# Reshaping a nanobody against a Bacteroidota antitoxin

An isoleucine sat on a helix of our target, a greasy side chain with an aspartate and a glutamate for neighbours. That target was an antitoxin from Bacteroidota, and the binder was a nanobody.

Target: MNWQEYIDSNPEIMYGKPVLKGTRIPVDLIIEKLSLGETIEELLAAYPTISRDKILACLAYATAITVSD

Starting nanobody: QVQLQESGGGLVQAGGSLRLSCAASGNLSGVVIMGWYRQAPGKERELVAGISPTGITLYADSVKGRFTISRDNAKNTVYLQMNSLKPEDTAVYYCAVLLLLRGRGPTLYHYWGQGTQVTVSS

The predicted pose of the binder on its target:
């Protein structure tokens, strides 16, 4: 999965905070909800402007930024 | 604190199969994803496959269609079925869990297993 296709992390936009493209939804918000056990179905219901692929991109992003830690 | 107990691995001929397993224990509050990374000598550690507690899966492009990750929630255990193995799959495979820790602000952190060697001979 190419998460860059779904995530906007321009340093000049929102302090460089990554957001899902076409929305103002922060990637870290989605990661937080997943860590609390929310299902993909619950997230899609709560955020009508996101998709399954955008949620998967948040997970791919989280794994990519933490691999070298 | 999280403890990971991994098993599987070994030596196999190209085209063969192996199954890895990893059991997690300890404080599993805040799990985002659990699965396997691998690292070959002289290369960077890379994600192989991961699965969330609610069943969302990720795969590296190089293993899609050959590897399958699955979970047993009752045992807090994940399995990696590795089929059609190639010499390029030779690496140390690390079980890992990615958590969101909230103590002094939200921080993503990996806990790592000790690793198991997978060797695929040609």
């Amino acid at each position: 999965m190419n998460w860059q296709e779904y995530i906007d992390s321009n340093p000049e936009i929102m302090y460089g905070k990554p957001v899902l493209k076409g929305t103002r939804i922060p990637v870290d918000l989605i990661i937080e909800k997943l860590s609390l056990g929310e299902t993909i179905e619950e997230l899609l219901a709560a955020y009508p402007t996101i998709s399954r692929d955008k949620i998967l991109a948040c997970l791919a992003y989280a794994t990519a930024i933490t691999v070298s830690d | 604190q999280v403890q990971l107990q991994e098993s599987g691995g070994g030596l196999v001929q190209a085209g063969g199969s192996l199954r890895l397993s990893c059991a997690a224990s300890g404080n599993l509050s805040g799990v985002v994803i659990m699965g396997w990374y691998r690292q070959a000598p002289g290369k960077e550690r890379e994600l192989v496959a991961g699965i969330s507690p609610t069943g969302i899966t990720l795969y590296a492009d190089s293993v899609k269609g050959r590897f399958t990750i699955s979970r047993d929630n009752a045992k807090n255990t994940v399995y990696l079925q590795m089929n059609s193995l190639k010499p390029e799959d030779t690496a140390v495979y690390y079980c890992a869990v990615l958590l969101l820790l909230r103590g002094r602000g939200p921080t993503l952190y990996h806990y790592w297993g000790q690793g198991t060697q997978v060797t695929v001979s040609s």

Every structure and outcome here was computed, and none was measured. Numbering ran sequentially along each chain, without an antibody scheme, and all mutations were in the binder.

At the start, CDR1 lay against target I31 and S35, CDR2 covered the patch around target L59, and CDR3 stretched from target I31 to V67.

## L to M at position 100, L to G at position 108

In CDR3, L100 had touched target E32 and S35, and L108 target I31, A62 and T66. The calculation suggested poorer binding. M100 shifted toward target I31, while G108 only grazed T66. Removing a leucine probably left a hydrophobic patch uncovered.

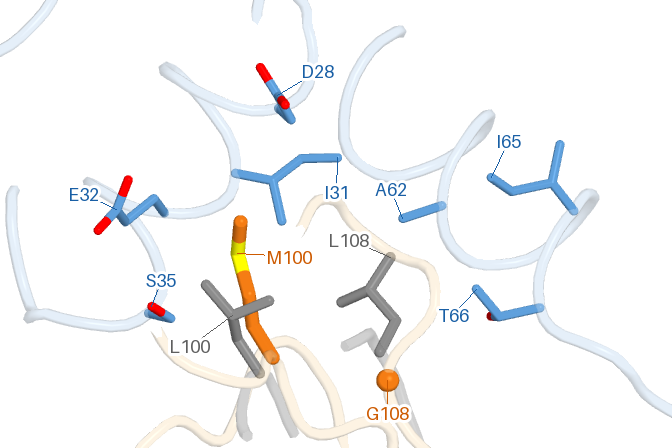
L to M at position 100 and L to G at position 108 near target I31 and T66, with old side chains gray, new ones orange and target residues blue. Here and below, any dashes link polar atoms that lie close in one sampled model; some don't hold up in repeat predictions, and the text doesn't count them.

## V to A at position 32, L to I at position 108

V32 of CDR1 had rested on target I31 and S35, and L108 on I31, A62 and T66. Against the baseline, this pair sharply lowered predicted affinity. A32 hardly reached its partners, and I108 traded target T66 for I65. Either lost bulk or altered branching could have spoiled the fit.

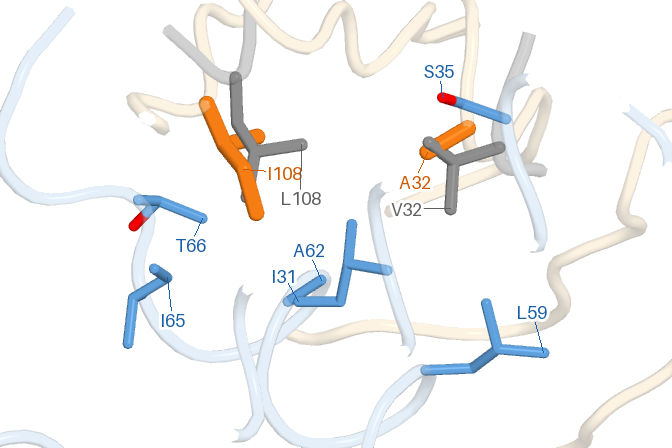
V to A at position 32 and L to I at position 108, near target I31 and A62.

## G to N at position 30, L to Y at position 100

G30 of CDR1 had skimmed target S35, and L100 had met E32 and S35. Predicted binding went up, and this mutant became the baseline. Y100 hydrogen-bonded to target D28 and spread across I31, E32 and S35, while N30 brushed S35 and L36. Broader coverage plausibly helped, though neither mutation was tested alone.

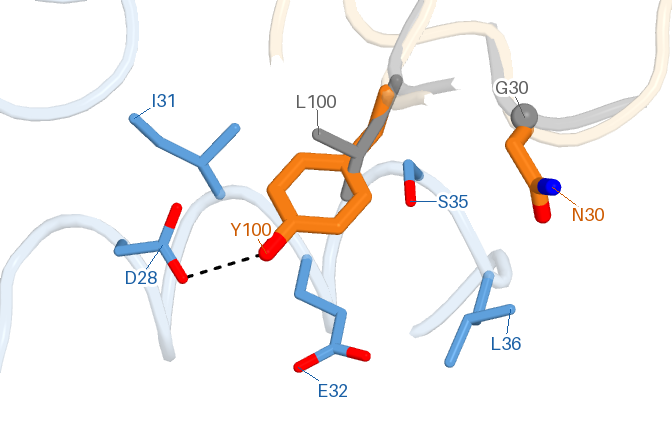
G to N at position 30 and L to Y at position 100, near target D28 and S35.

## S to T at position 52, I to L at position 56

In CDR2, S52 had lacked a steady partner, and I56 had touched target I40 and L59. I called this pair a predicted winner, and both mutations were carried forward. T52 reached target L59, and the new leucine added target L56. An extra methyl and a relocated branch seemed to suit this hydrophobic surface.

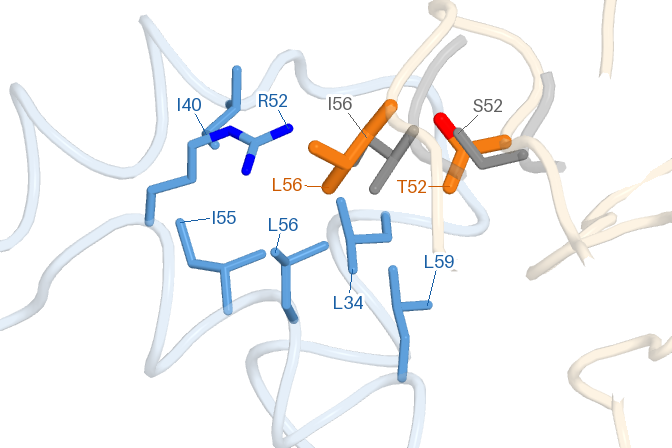
S to T at position 52 and I to L at position 56, near target L56 and L59.

## N to V at position 30, H to N at position 110

N30 had brushed target S35 and L36, while H110 of CDR3 had leaned on and hydrogen-bonded to target T66. The mutant was predicted to bind worse. N110 bonded to both the side chain and backbone of T66 but lost the packing, and Y100 let go of target D28. An extra hydrogen bond apparently could not compensate.

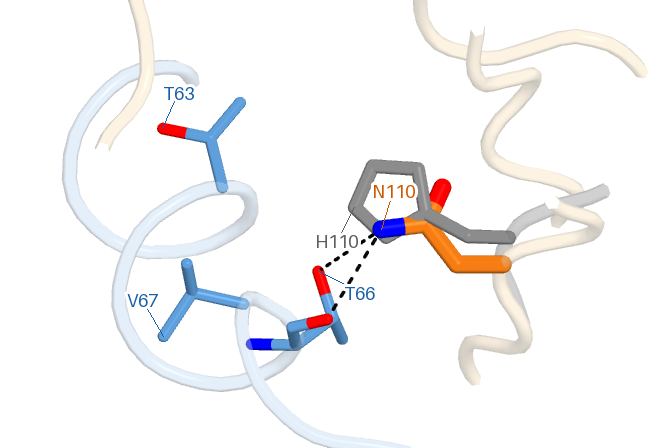
H to N at position 110, near target T66 and V67.

## T to R at position 54, L to V at position 108

T54 of CDR2 had sat against target G37 and T39, and L108 against I31, A62 and T66. Modelling pointed to weaker binding. R54 hydrogen-bonded to the backbone of target G37, but V108 kept only I31. Valine was probably too short to span the patch.

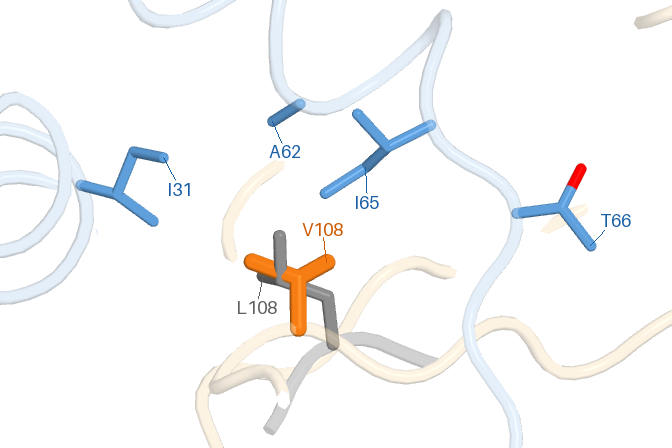
L to V at position 108, near target I31, A62 and T66.

## N to V at position 30, Y to F at position 100

N30 had grazed target S35 and L36, and Y100 had bonded to D28 while covering I31, E32 and S35. Computed affinity fell far below the baseline. Lacking the hydroxyl, F100 retained only target I31 and E32, and V30 lost L36. Either loss of polarity might have contributed.

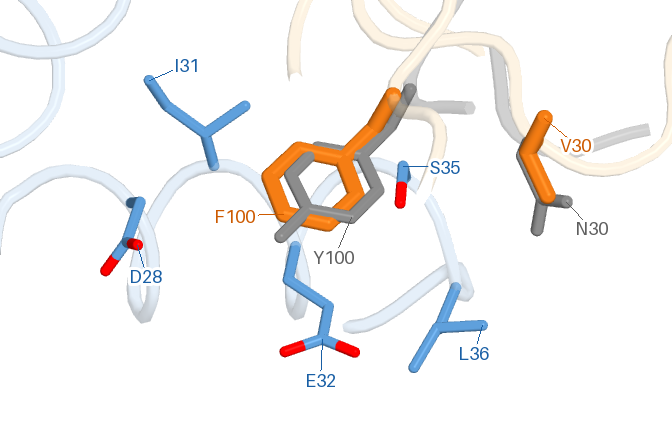
N to V at position 30 and Y to F at position 100, near target D28 and S35.

## Y to L at position 100, G to P at position 105

Y100 had spanned target D28 to S35, whereas G105, also in CDR3, had no lasting contact. Predicted binding stayed about flat, and the baseline was kept. L100 touched just target E32 and S35, and P105 found no partner. The bond to D28 thus looked dispensable here, unless proline compensated by stiffening the loop.

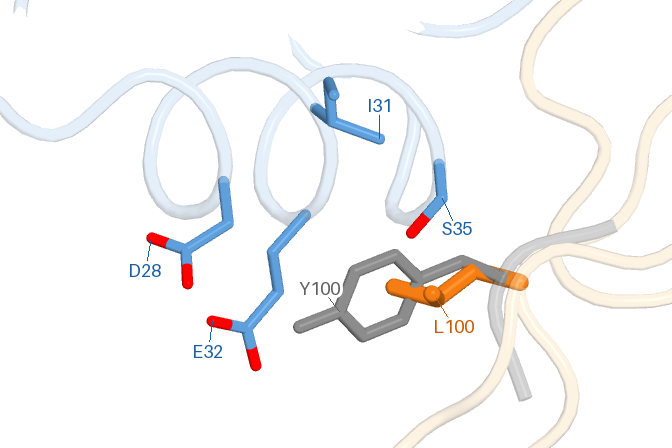
Y to L at position 100, near target D28, E32 and S35.

## L to W at position 56, L to R at position 108

Binder L56 had contacted target I40, L56 and L59, and binder L108 target I31, A62 and T66. I judged this mutant a heavy loser for predicted binding. W56 reached target R52 and I55 but left L59, while R108 abandoned its patch for a salt bridge with D28. The new contacts probably could not replace the leucines' hydrophobic fit.

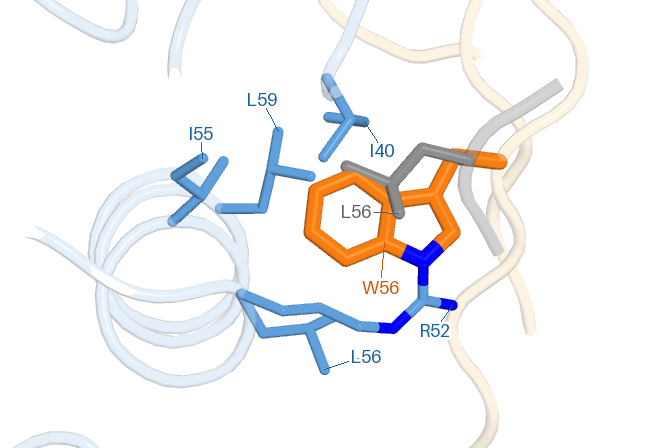
L to W at position 56, near target I40, R52 and I55.

## V to Y at position 31, R to Y at position 102

V31 of CDR1 had lightly touched target L34 and S35, and R102 of CDR3 had formed a salt bridge with target E32. The two tyrosines made the nanobody bind far worse in the model. Neither made firm contact, and Y100 lost target D28. Breaking the charge pair was one likely cost.

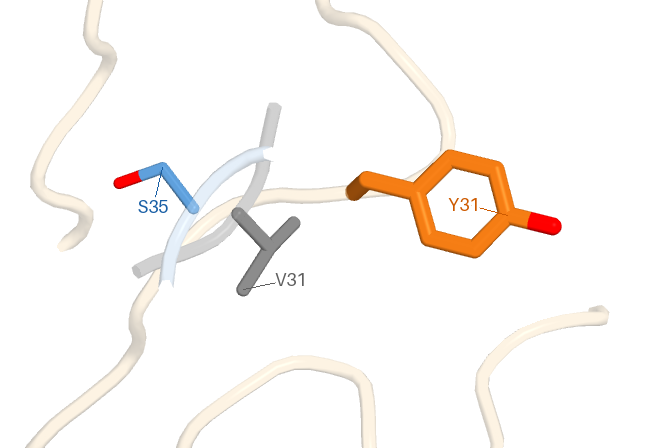
V to Y at position 31, near target S35.

## N to D at position 30, L to T at position 108

N30 had skimmed target S35 and L36, and L108 had covered I31, A62 and T66. The prediction indicated poorer binding. D30 only grazed target S35, and T108 scarcely reached I31 and T66. Threonine seemed too small and polar for that patch, though the added charge might also have mattered.

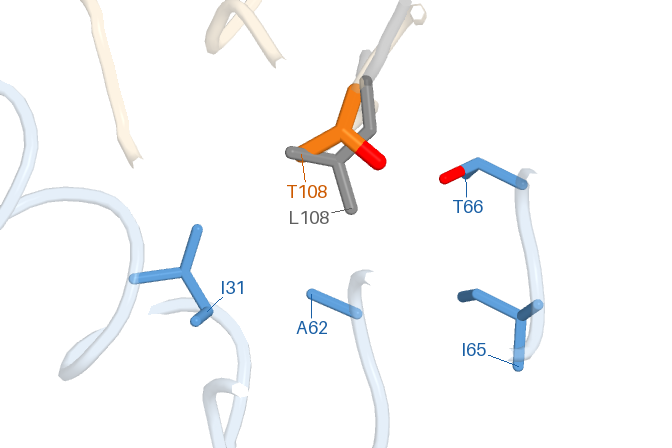
L to T at position 108, near target I31 and T66.

## L to R at position 56, L to P at position 98

Binder L56 had lain against target I40, L56 and L59, and L98 of CDR3 against target A62 and T66. Relative to the baseline, predicted affinity dropped steeply. The complex could not be modelled reliably, so contacts offered no explanation. Charge on a hydrophobic surface and proline distorting the backbone were both plausible causes.

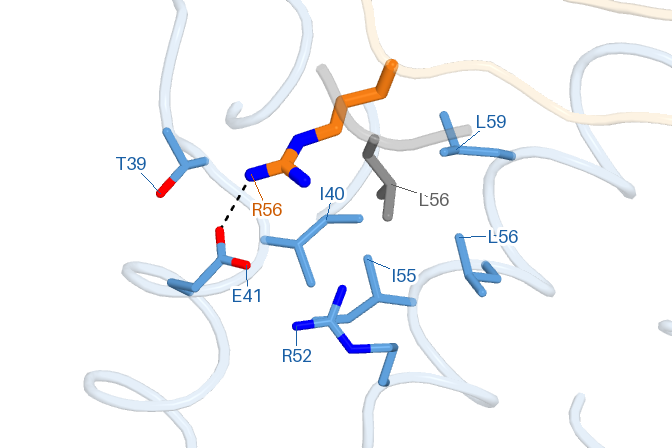
L to R at position 56, with target I40, L56 and L59.

## P to S at position 53

P53 of CDR2 had made no steady contact with the target. With serine there, predicted binding was roughly level, and proline stayed. S53 brushed target G37 while binder L56 lost target I40, apparently with little net consequence.

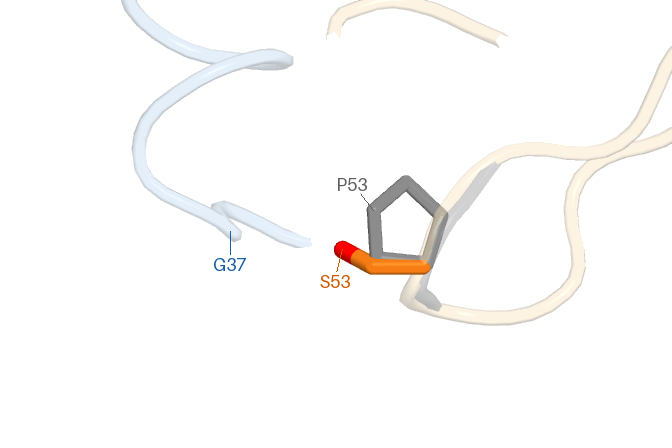
P to S at position 53, near target G37.

## H to Q at position 110

H110 had pressed against target T66 and hydrogen-bonded to it. I rated glutamine a winner for predicted binding, and it joined the baseline. Q110 itself only grazed target T66 and D69. However, binder I33 gained target T63, and framework W112 bonded to the backbone of target D69, although binder L56 lost target I40. The benefit was perhaps indirect, with neighbours settling differently.

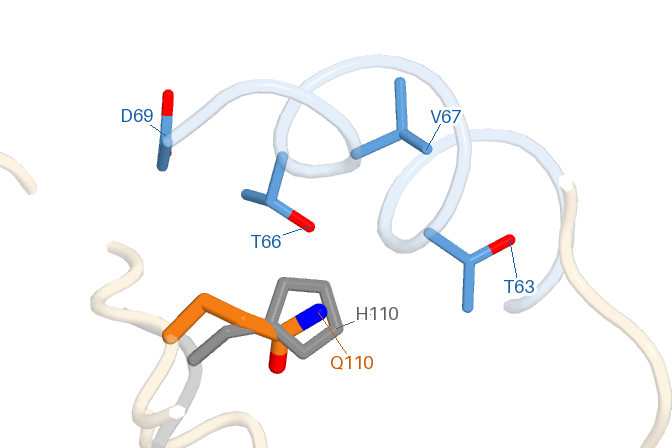
H to Q at position 110, near target T66 and D69.

## T to M at position 52, T to N at position 107

T52 had rested on target L59, and T107 of CDR3 had brushed target D28. The calculation suggested much poorer binding. N107 still brushed D28 and M52 added target L34, but binder I33 lost target L59 and T63. The longer methionine may have crowded its neighbour.

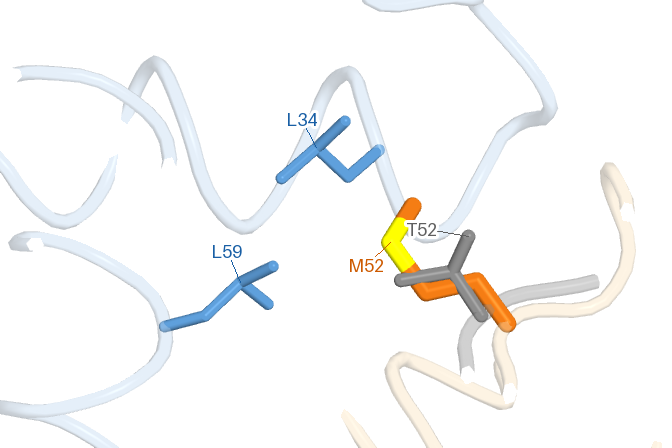
T to M at position 52, near target L34 and L59.

## Y to R at position 100

Y100 had bonded to target D28 and covered I31, E32 and S35. Arginine lowered predicted affinity from the baseline, despite forming salt bridges with both D28 and E32. Its contact with target S35 vanished, as did the bond from W112 to target D69. The charge pairs perhaps failed to repay the lost packing and the cost of shedding water.

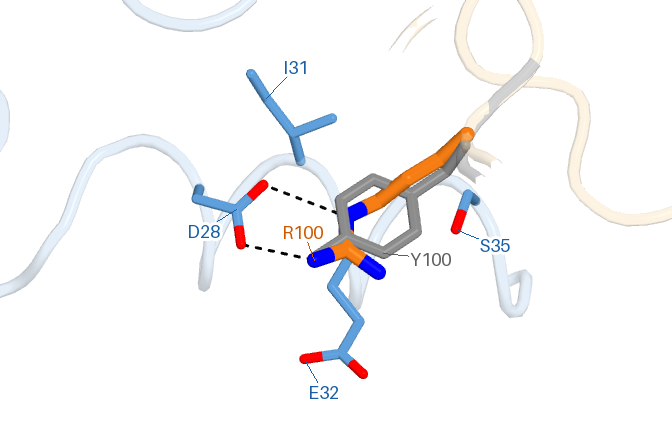
Y to R at position 100, near target D28 and E32.

## Y to R at position 100, G to T at position 103

Y100 had the same target partners, from D28 to S35, while G103 of CDR3 had no steady ones. Predicted binding went down. R100 made both salt bridges again, and L108 slipped off target I31. T103 found nothing to hold and apparently offered no rescue.

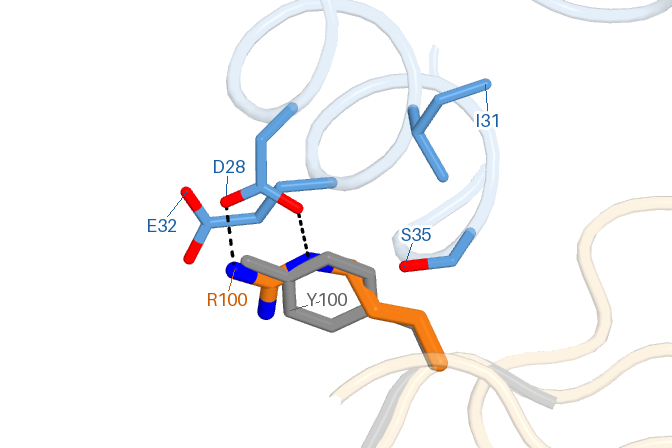
Y to R at position 100, near target D28, I31 and E32.

## N to R at position 30, T to R at position 54

N30 had grazed target S35 and L36, and T54 had touched G37. I marked this pair a predicted loser. Yet R30 formed a salt bridge with target E32 and a hydrogen bond to S35, and R54 bonded to the G37 backbone. Apart from binder I33 losing target T63, the contacts left the decline unexplained.

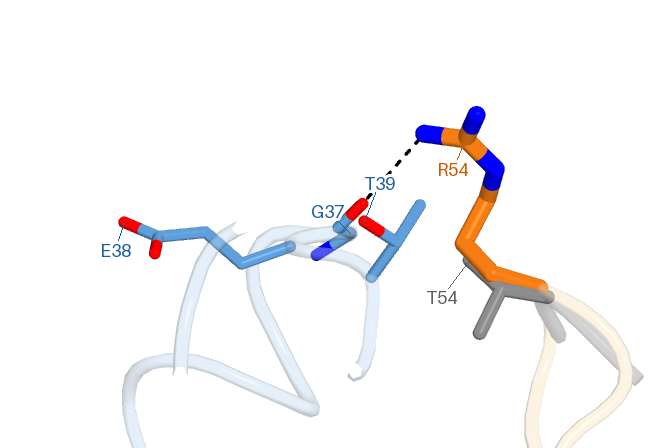
T to R at position 54, near target G37 and T39.

## L to H at position 56, T to A at position 107

Binder L56 had met target L56 and L59, and T107 had skimmed target D28. The mutant was predicted to bind far worse. H56 exchanged target L59 for I40, A107 hardly reached target I65, and binder L58 and L108 each lost a partner. A polar ring probably suited the leucine-rich patch poorly.

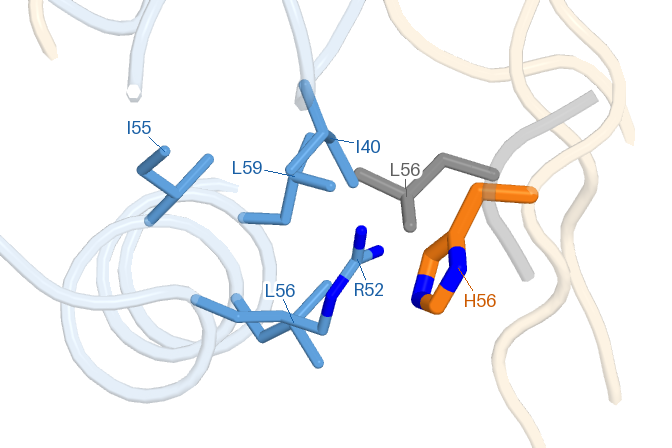
L to H at position 56, near target I40, L56 and L59.

## The resulting nanobody and the target's preferences

The best design carried G to N at position 30, S to T at position 52, I to L at position 56, L to Y at position 100 and H to Q at position 110. It was predicted to bind far better than the start, with a confidently modelled interface.

Final nanobody: QVQLQESGGGLVQAGGSLRLSCAASGNLSNVVIMGWYRQAPGKERELVAGITPTGLTLYADSVKGRFTISRDNAKNTVYLQMNSLKPEDTAVYYCAVLLYLRGRGPTLYQYWGQGTQVTVSS

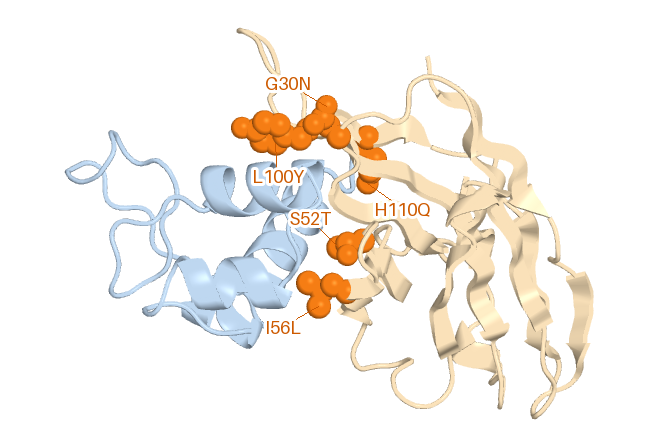
The whole final complex, with the target pale blue, the binder pale orange and mutated side chains as orange spheres.

The predictions favored medium-sized hydrophobic side chains on the target's helices. Binder L56 and L58, helped by the compact T52, covered target L59, while L98 and L108 shared target A62 and T66, with L108 also reaching I31. Framework Y37, R45 and W112 gathered around target V67.

At the acidic edge, they favored Y100 beside target D28 and R102 paired with target E32, though leucine at 100 held level alongside proline at 105. Neutral amides were preferred at binder positions 30 and 110, asparagine and glutamine respectively, and only the glutamine's benefit was isolated.

With the caution that most mutations came in pairs, the predictions argued against replacing L108, putting rings or charge at position 56, lengthening position 52, or adding arginine at 30, 54 or 100. New salt bridges repeatedly accompanied weaker predicted binding, so preserving a close hydrophobic fit looked the better guide.